# Mutations in a nanobody directed at a Mortierellaceae W2 domain-containing protein

The target was a W2 domain-containing protein from Mortierellaceae.

Target sequence: MAREIKTRSKLLKRFVTTEKHQRALLGGFERAIVESKTLMQKAPLILKAFYDNDIVDEEVILKWGEKPTKKYVSRESAKDVRTRVEPFLRWLAEAEEDSDEDSDEE

Starting nanobody, numbered sequentially along the chain: QVQLVETGGGLVQAGGSLRLSCATSGFISDDDVMGWYRQAPGKERELVASIDGLDVTKYADSVKGRFTISRDNAKNTISLEMNSLKPDDTAVYYCNIRNIFNPRKNNWGQGTQVTVSS

Predicted starting complex, target first:
């Protein structure tokens, strides 16, 4: 999953260029992970891959995290997704306030 | 608290192979990164290989093509297959588990000696 995202990130960025496109991508992701226990467990890492490869902007991810809606999945499932990815969302919000990058810190 | 125990170290001739294993205990999250580090005398500890919850691997340039990290979920272990060993690979090898999102979760094993003779 993350290897596919990294490999195809250049192509994805050609088609996912606007906030609207990024929100639609997150909606499709939401629908995919609620149908798979394995993807749900790995959801924070998948979102981090979207962030790391500049596929979805930080602001879009954080706004998405704050507002569980029933546009793509049930409201209950939308809340479950945000609960599962909360460690990533918290990490992302703290990284915005910290100048150090998270990966491979000494 | 996760406990880590390394095995498989020892003495081997240059060109030989070894397989290190790390038995893990306690809770392992999909958000954890597991890896192998090494430290030779007089040198800083360096990353050798890591594997995350998406099975994305990372290797030091000095070991690419020779070492393979793997995870065995059935045995709750991570392994480092080391082939084509060189004297420069001589070091104490440490298993590590850290959490990507929580820097306070960072656990180390006690280390296992690998010695490669020429």
């Amino acid at each position: 999953m993350a290897r596919e995202i990294k490999t195809r990130s250049k192509l994805l960025k050609r088609f996912v260029t606007t906030e609207k496109h990024q929100r639609a991508l997150l909606g499709g992701f939401e629908r995919a992970i609620v149908e798979s226990k394995t993807l749900m467990q790995k959801a924070p890492l998948i979102l981090k891959a979207f962030y790391d490869n500049d596929i979805v902007d930080e602001e879009v991810i954080l706004k998405w995290g704050e507002k569980p809606t029933k546009k793509y999945v049930s409201r209950e499932s939308a809340k479950d997704v945000r609960t599962r990815v909360e460690p990533f969302l918290r990490w992302l919000a703290e990284a915005e306030e910290d100048s150090d990058e998270d990966s491979d810190e000494e | 608290q996760v406990q880590l125990v390394e095995t498989g170290g020892g003495l081997v001739q240059a060109g030989g192979s070894l397989r290190l294993s790390c038995a893990t205990s306690g809770f392992i999250s999909d958000d954890d990164v597991m890896g192998w580090y090494r430290q030779a005398p007089g040198k800083e500890r360096e990353l050798v290989a890591s594997i995350d919850g998406l099975d994305v691997t990372k290797y030091a340039d000095s070991v690419k093509g020779r070492f393979t990290i793997s995870r065995d979920n059935a045995k709750n272990t991570i392994s480092l297959e080391m082939n084509s060993l060189k004297p420069d690979d001589t070091a104490v090898y440490y298993c590590n588990i850290r959490n990507i999102f929580n820097p306070r979760k960072n656990n180390w094993g006690q280390g296992t000696q690998v010695t490669v003779s020429s």

All structures and outcomes described here were model predictions, and none was tested experimentally.

## Leucine in place of both Gly53 and Phe101

In the starting nanobody, which served as the current lead, the backbone of Gly53 (CDR2) hydrogen-bonded to target Lys42. Phe101 (CDR3) lay against target Pro44, Leu45, Lys48, Pro87, Phe88 and Trp91. Put simply, the two leucines were predicted to make the binder stick far less tightly. No reliable pose emerged. Leucine may have filled this largely hydrophobic patch less well than a ring, although the mutation at 53 could also have been responsible.

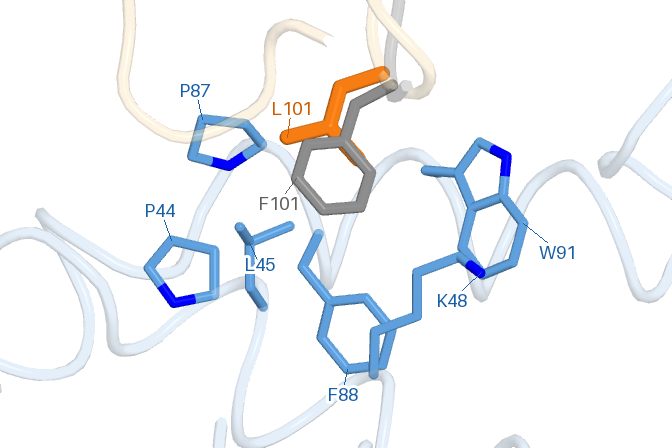
Leucine in place of Phe101, overlaid on the earlier pose near target Pro44, Phe88 and Trp91, with the old side chain gray, the new one orange and target residues blue. Only one of the repeated predictions is pictured each time, with dashes for its possible hydrogen bonds; the text counts only contacts that most of the models share.

## Proline in place of Arg98 and tyrosine in place of Phe101

Binder Arg98, in CDR3, had no lasting target contact, whereas Phe101 occupied the hydrophobic patch. Predicted binding after these mutations was much weaker, and the binder could not be placed with confidence. Proline may have distorted the loop, or the tyrosine hydroxyl may have suited its nonpolar surroundings poorly.

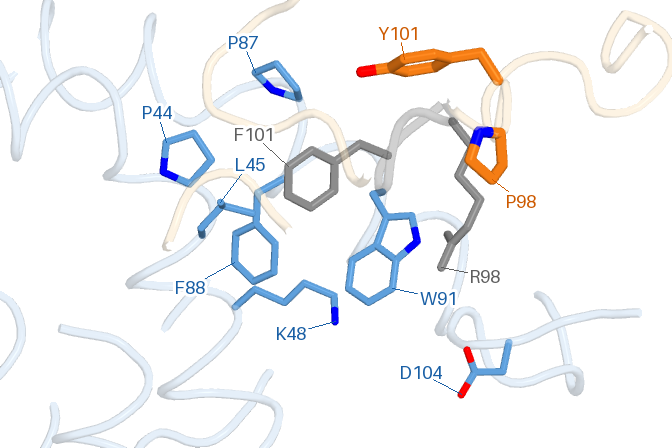
Tyrosine in place of Phe101 and proline in place of Arg98, overlaid on the earlier pose with target Phe88, Trp91 and Asp104.

## Glycine in place of Asp30 and leucine in place of Phe101

Binder Asp30, in CDR1, only grazed target Gln41, Lys42, Leu45 and Arg84, while Phe101 was closely packed. The computed call for this pair was that binding fell sharply. The pose was uncertain. Loss of the ring was again a plausible cause, though glycine may also have loosened CDR1.

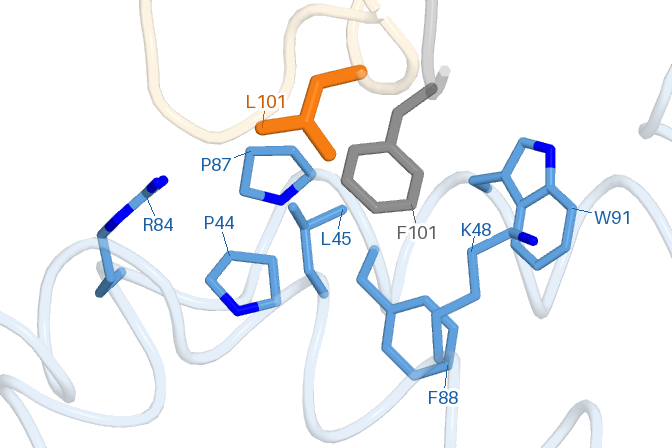
Leucine in place of Phe101, overlaid on the earlier pose beside target Leu45, Pro87 and Trp91.

## Tryptophan in place of Asp31

Binder Asp31, in CDR1, formed a salt bridge with target Arg84. This single mutation greatly weakened predicted binding and left no dependable pose. A bulky, neutral indole cannot supply the negative charge that pairs with arginine, and it may also have crowded the site.

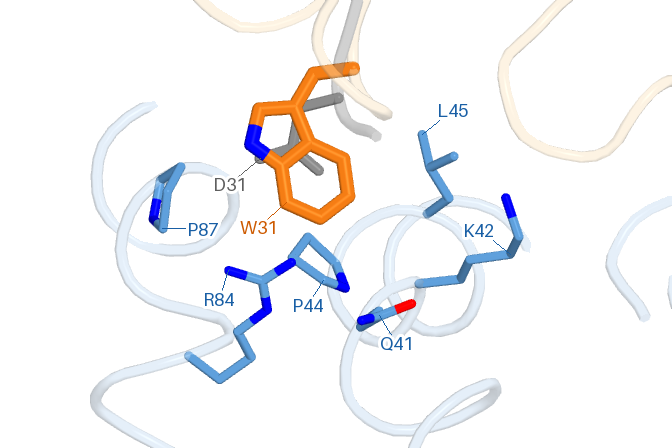
Tryptophan in place of Asp31, near target Pro44 and Arg84.

## Proline in place of Asp30 and asparagine in place of Gly53

Binder Asp30 skimmed the target surface, and Gly53 held target Lys42 through a backbone hydrogen bond. In short, these mutations were predicted to make the binder stick more tightly, and the design became the current lead. Pro30 rested against target Gln41, and Asn53 packed against Lys42 in place of the hydrogen bond. Both mutations restrict backbone freedom and may have steadied their loops, but their contributions could not be separated.

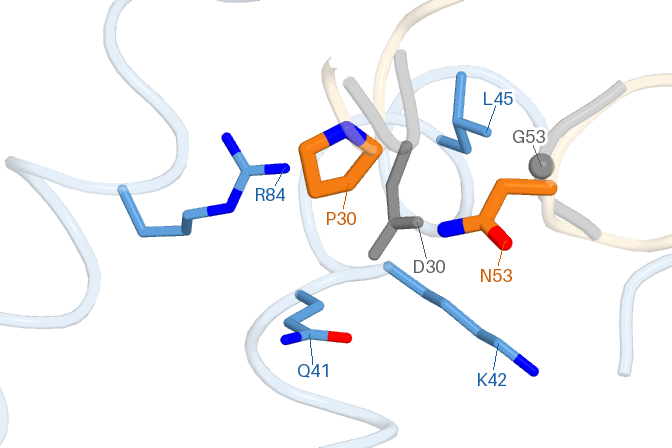
Proline in place of Asp30 and asparagine in place of Gly53, with target Gln41 and Lys42.

## Glutamate in place of both Asp55 and Phe101

Binder Asp55, in CDR2, brushed target Arg3, and Phe101 still covered its patch. Modelled binding after the two mutations was far weaker, with no settled pose. Placing a carboxylate among proline, leucine and aromatic side chains was probably more costly than lengthening a peripheral acid.

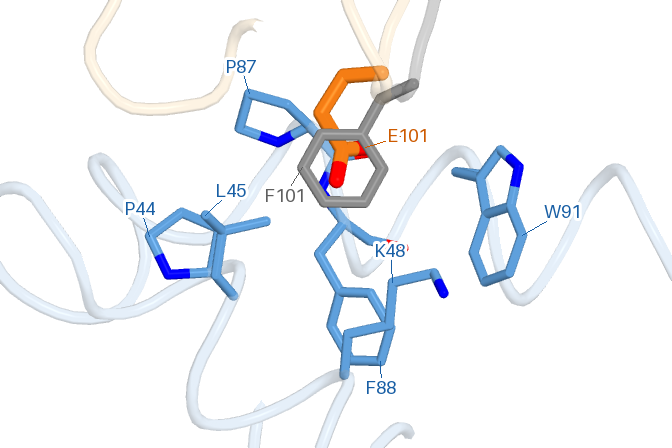
Glutamate in place of Phe101, overlaid on the earlier pose among target Leu45, Lys48, Phe88 and Trp91.

## Valine in place of Asp31 and leucine in place of Phe101

In the current lead, Asp31 touched target Pro44 as well as pairing with Arg84, and Phe101 lay against Pro44 and its neighbours. The prediction here was a steep drop in binding. No trustworthy complex was obtained, plausibly because the salt bridge and the aromatic ring were removed together.

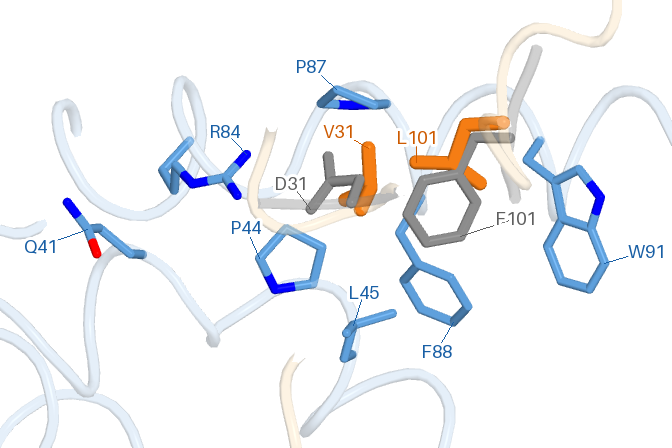
Leucine in place of Phe101 and valine in place of Asp31, overlaid on the earlier pose with target Pro44, Arg84 and Trp91.

## Leucine in place of Asp52

Binder Asp52, in CDR2, made only marginal contact with target Leu45. Leucine at this position markedly weakened computed binding, and the pose became unreliable. So light a contact did not explain the loss; the aspartate may instead have helped to shape its own loop.

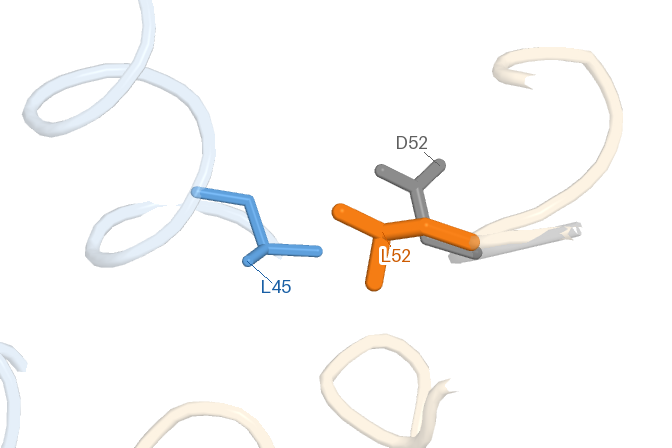
Leucine in place of Asp52, overlaid on the earlier pose next to target Leu45.

## Valine in place of Ile100

Binder Ile100, in CDR3, leaned on target Lys48. Put simply, valine was expected to make the binder stick more tightly, and this design became the current lead. Val100 kept the Lys48 contact and added one with target Leu45. Being shorter by one carbon but still branched next to the backbone, it may have let the loop sit closer to the helix.

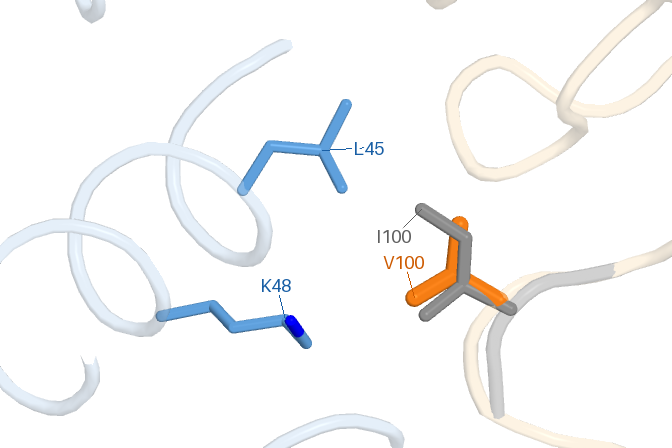
Valine in place of Ile100, against target Leu45 and Lys48.

## Tyrosine in place of both Asn53 and Phe101

Binder Asn53 rested on target Lys42, and Phe101 on the patch around Phe88 and Trp91. Predicted binding after these mutations was much weaker, and no clear pose was found. The added hydroxyl at 101 was again suspect, as was the large ring at 53.

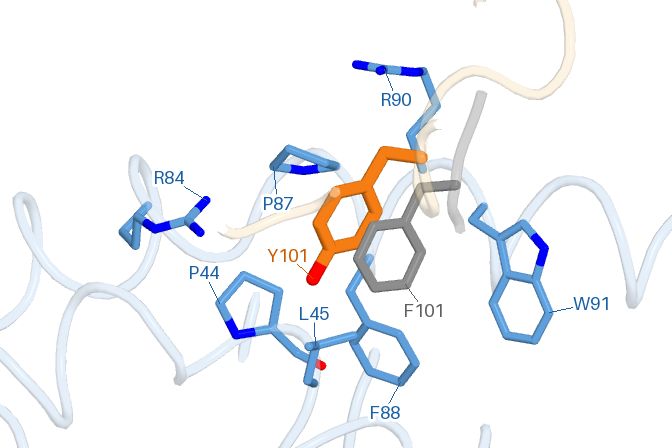
Tyrosine in place of Phe101, overlaid on the earlier pose near target Phe88, Arg90 and Trp91.

## Aspartate in place of Asn53 and glutamine in place of Leu54

Binder Asn53 contacted target Lys42, while Leu54, also in CDR2, nestled against target Ala2, Lys42, Leu45 and Ile46. The modelled verdict was that binding went down substantially. The binder's position was unresolved. Any attraction between aspartate and Lys42 was evidently insufficient, perhaps because polar glutamine suited the mostly nonpolar site at 54 poorly.

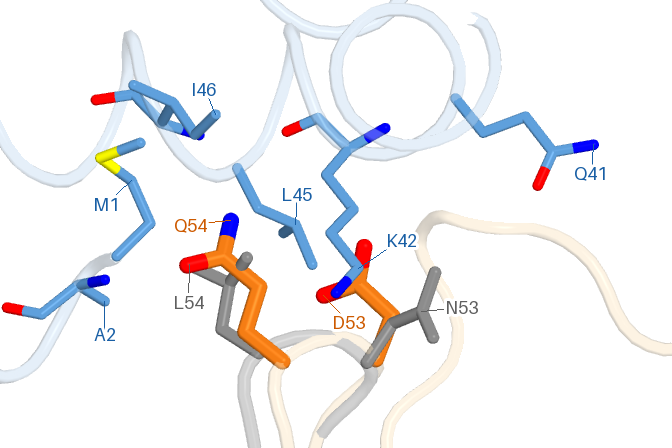
Glutamine in place of Leu54 and aspartate in place of Asn53, overlaid on the earlier pose with target Ala2, Lys42 and Ile46.

## Proline in place of Asp31 and alanine in place of Val100

Binder Asp31 engaged target Arg84 and Pro44, and Val100 met target Leu45 and Lys48. Together, the mutations severely weakened predicted binding and gave no credible pose. Proline could not form the salt bridge, and alanine may have been too small to maintain the packing.

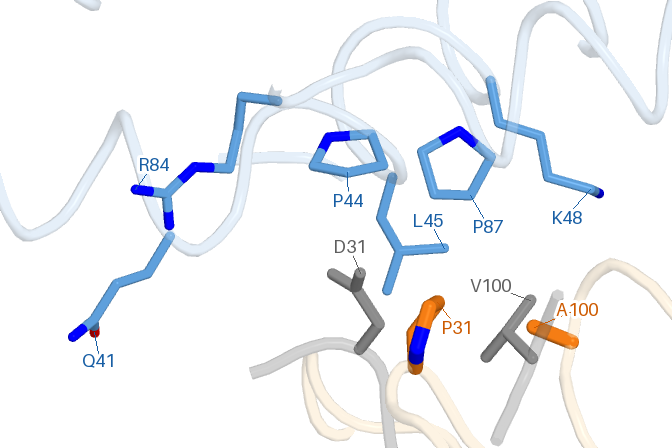
Proline in place of Asp31 and alanine in place of Val100, with target Leu45, Lys48 and Arg84.

## Tyrosine in place of Leu54 and arginine in place of Val56

Binder Leu54 and Val56, both in CDR2, lay against target Ala2, with Leu54 also reaching Lys42, Leu45 and Ile46. Simply stated, the mutated binder was predicted to stick far less tightly. It adopted no convincing pose. Tyrosine may have been too large, and arginine may have been repelled by target Arg3.

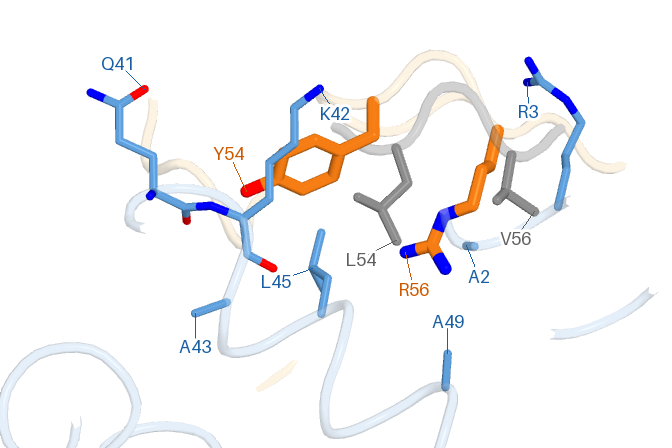
Tyrosine in place of Leu54 and arginine in place of Val56, overlaid on the earlier pose near target Ala2, Arg3 and Leu45.

## Serine in place of Asn53 and leucine in place of Val100

Binder Asn53 packed against target Lys42, and Val100 against Leu45 and Lys48. Computed binding after these mutations was weaker. Ser53 only grazed Lys42 and Leu45, while Leu100 kept Leu45 but lost Lys48. The shorter serine and the differently branched leucine could each have loosened the fit.

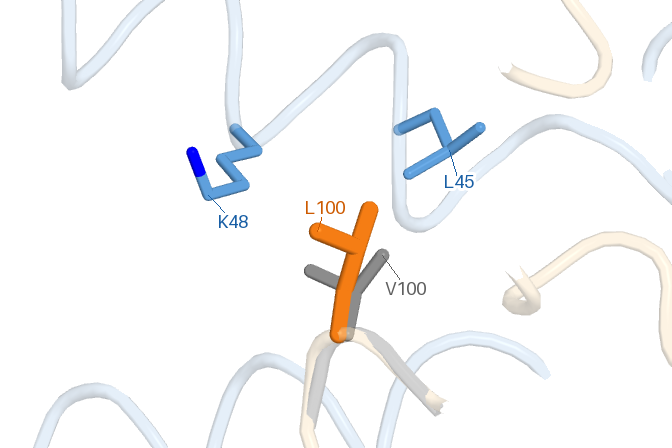
Leucine in place of Val100, with target Leu45 and Lys48.

## Alanine in place of Val33 and isoleucine in place of Leu54

Binder Val33, in CDR1, had no persistent target contact, whereas Leu54 touched target Ala2, Lys42, Leu45 and Ile46. The predicted call was that binding went up, and the design became the current lead. Ile54 retained these partners and gained a backbone-to-backbone hydrogen bond with Ala2, although binder Asp31 lost its contact with target Pro44. Isoleucine may have positioned the loop more favorably, but Ala33, which also stayed clear of the target, could have helped indirectly.

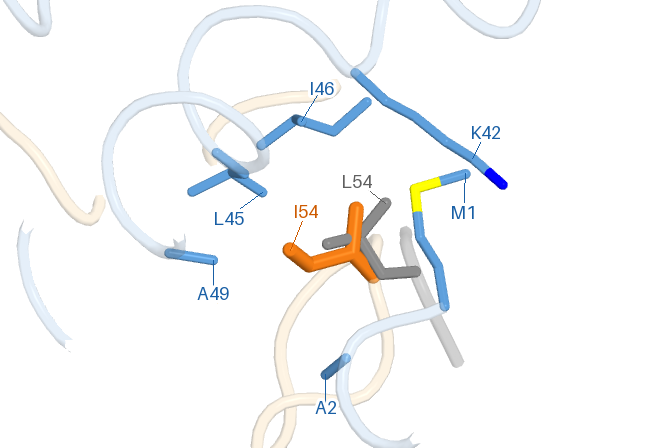
Isoleucine in place of Leu54, among target Ala2, Lys42, Leu45 and Ile46.

## Glutamine in place of Asn53 and arginine in place of Ile54

Binder Asn53 lay on target Lys42, and Ile54 combined nonpolar packing with the hydrogen bond to target Ala2. These mutations strongly weakened modelled binding, leaving the pose in doubt. A long, positive side chain beside target Lys42, Leu45 and Ile46 was the likelier cause, though the longer amide at 53 may have contributed.

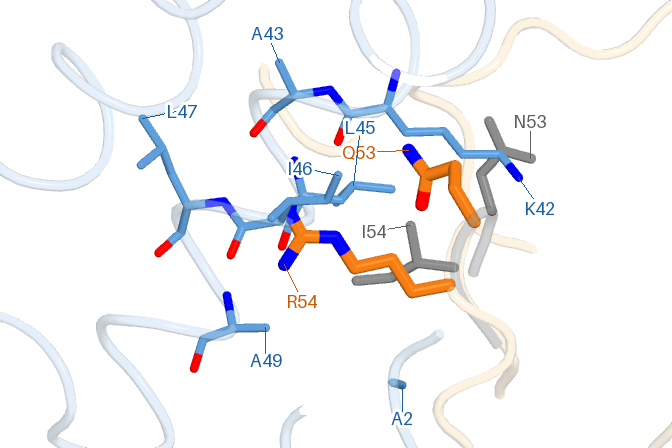
Arginine in place of Ile54 and glutamine in place of Asn53, overlaid on the earlier pose with target Lys42, Leu45 and Ile46.

## The best design and the preferences of the target

The best design carried Pro30, Ala33, Asn53, Ile54 and Val100. It had a confidently modelled interface and was predicted to bind far better than the starting nanobody.

Final sequence: QVQLVETGGGLVQAGGSLRLSCATSGFISPDDAMGWYRQAPGKERELVASIDNIDVTKYADSVKGRFTISRDNAKNTISLEMNSLKPDDTAVYYCNIRNVFNPRKNNWGQGTQVTVSS

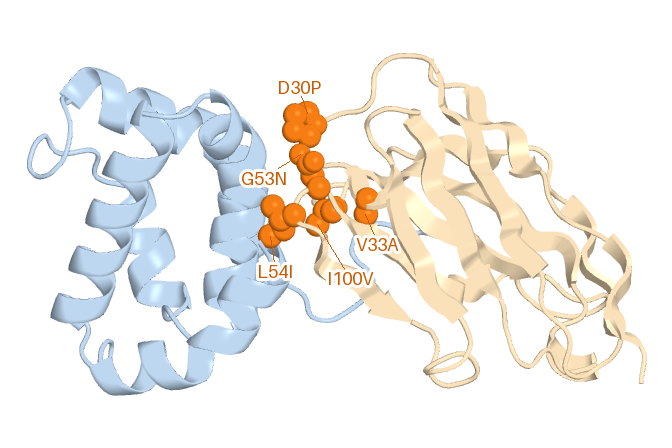
The final complex, with the target pale blue, the binder pale orange and the side chains that differ from the start as orange spheres.

The predictions favored nonpolar coverage of the target helix around Leu45, together with one salt bridge. In CDR3, they favored phenylalanine at 101, set against target Pro44, Leu45, Lys48, Pro87, Phe88 and Trp91. Every design with leucine, tyrosine or glutamate there fared far worse, although each carried a second mutation. At 100, valine was preferred to isoleucine, and designs containing leucine or alanine lost ground.

In CDR2, the predictions favored a branched aliphatic residue at 54, best seen with isoleucine against target Ala2, Lys42, Leu45 and Ile46. It was flanked by Asn53 on target Lys42, Val56 on Ala2 and Asp52, which in the final design packed against Leu45. In CDR1, they favored proline at 30 against target Gln41 and aspartate at 31 paired with Arg84.

The clearest mutations to avoid, each tested alone, were tryptophan in place of Asp31 and leucine in place of Asp52. Paired mutations also argued against losing Phe101, enlarging Asn53, or putting polar, charged or aromatic side chains at 54.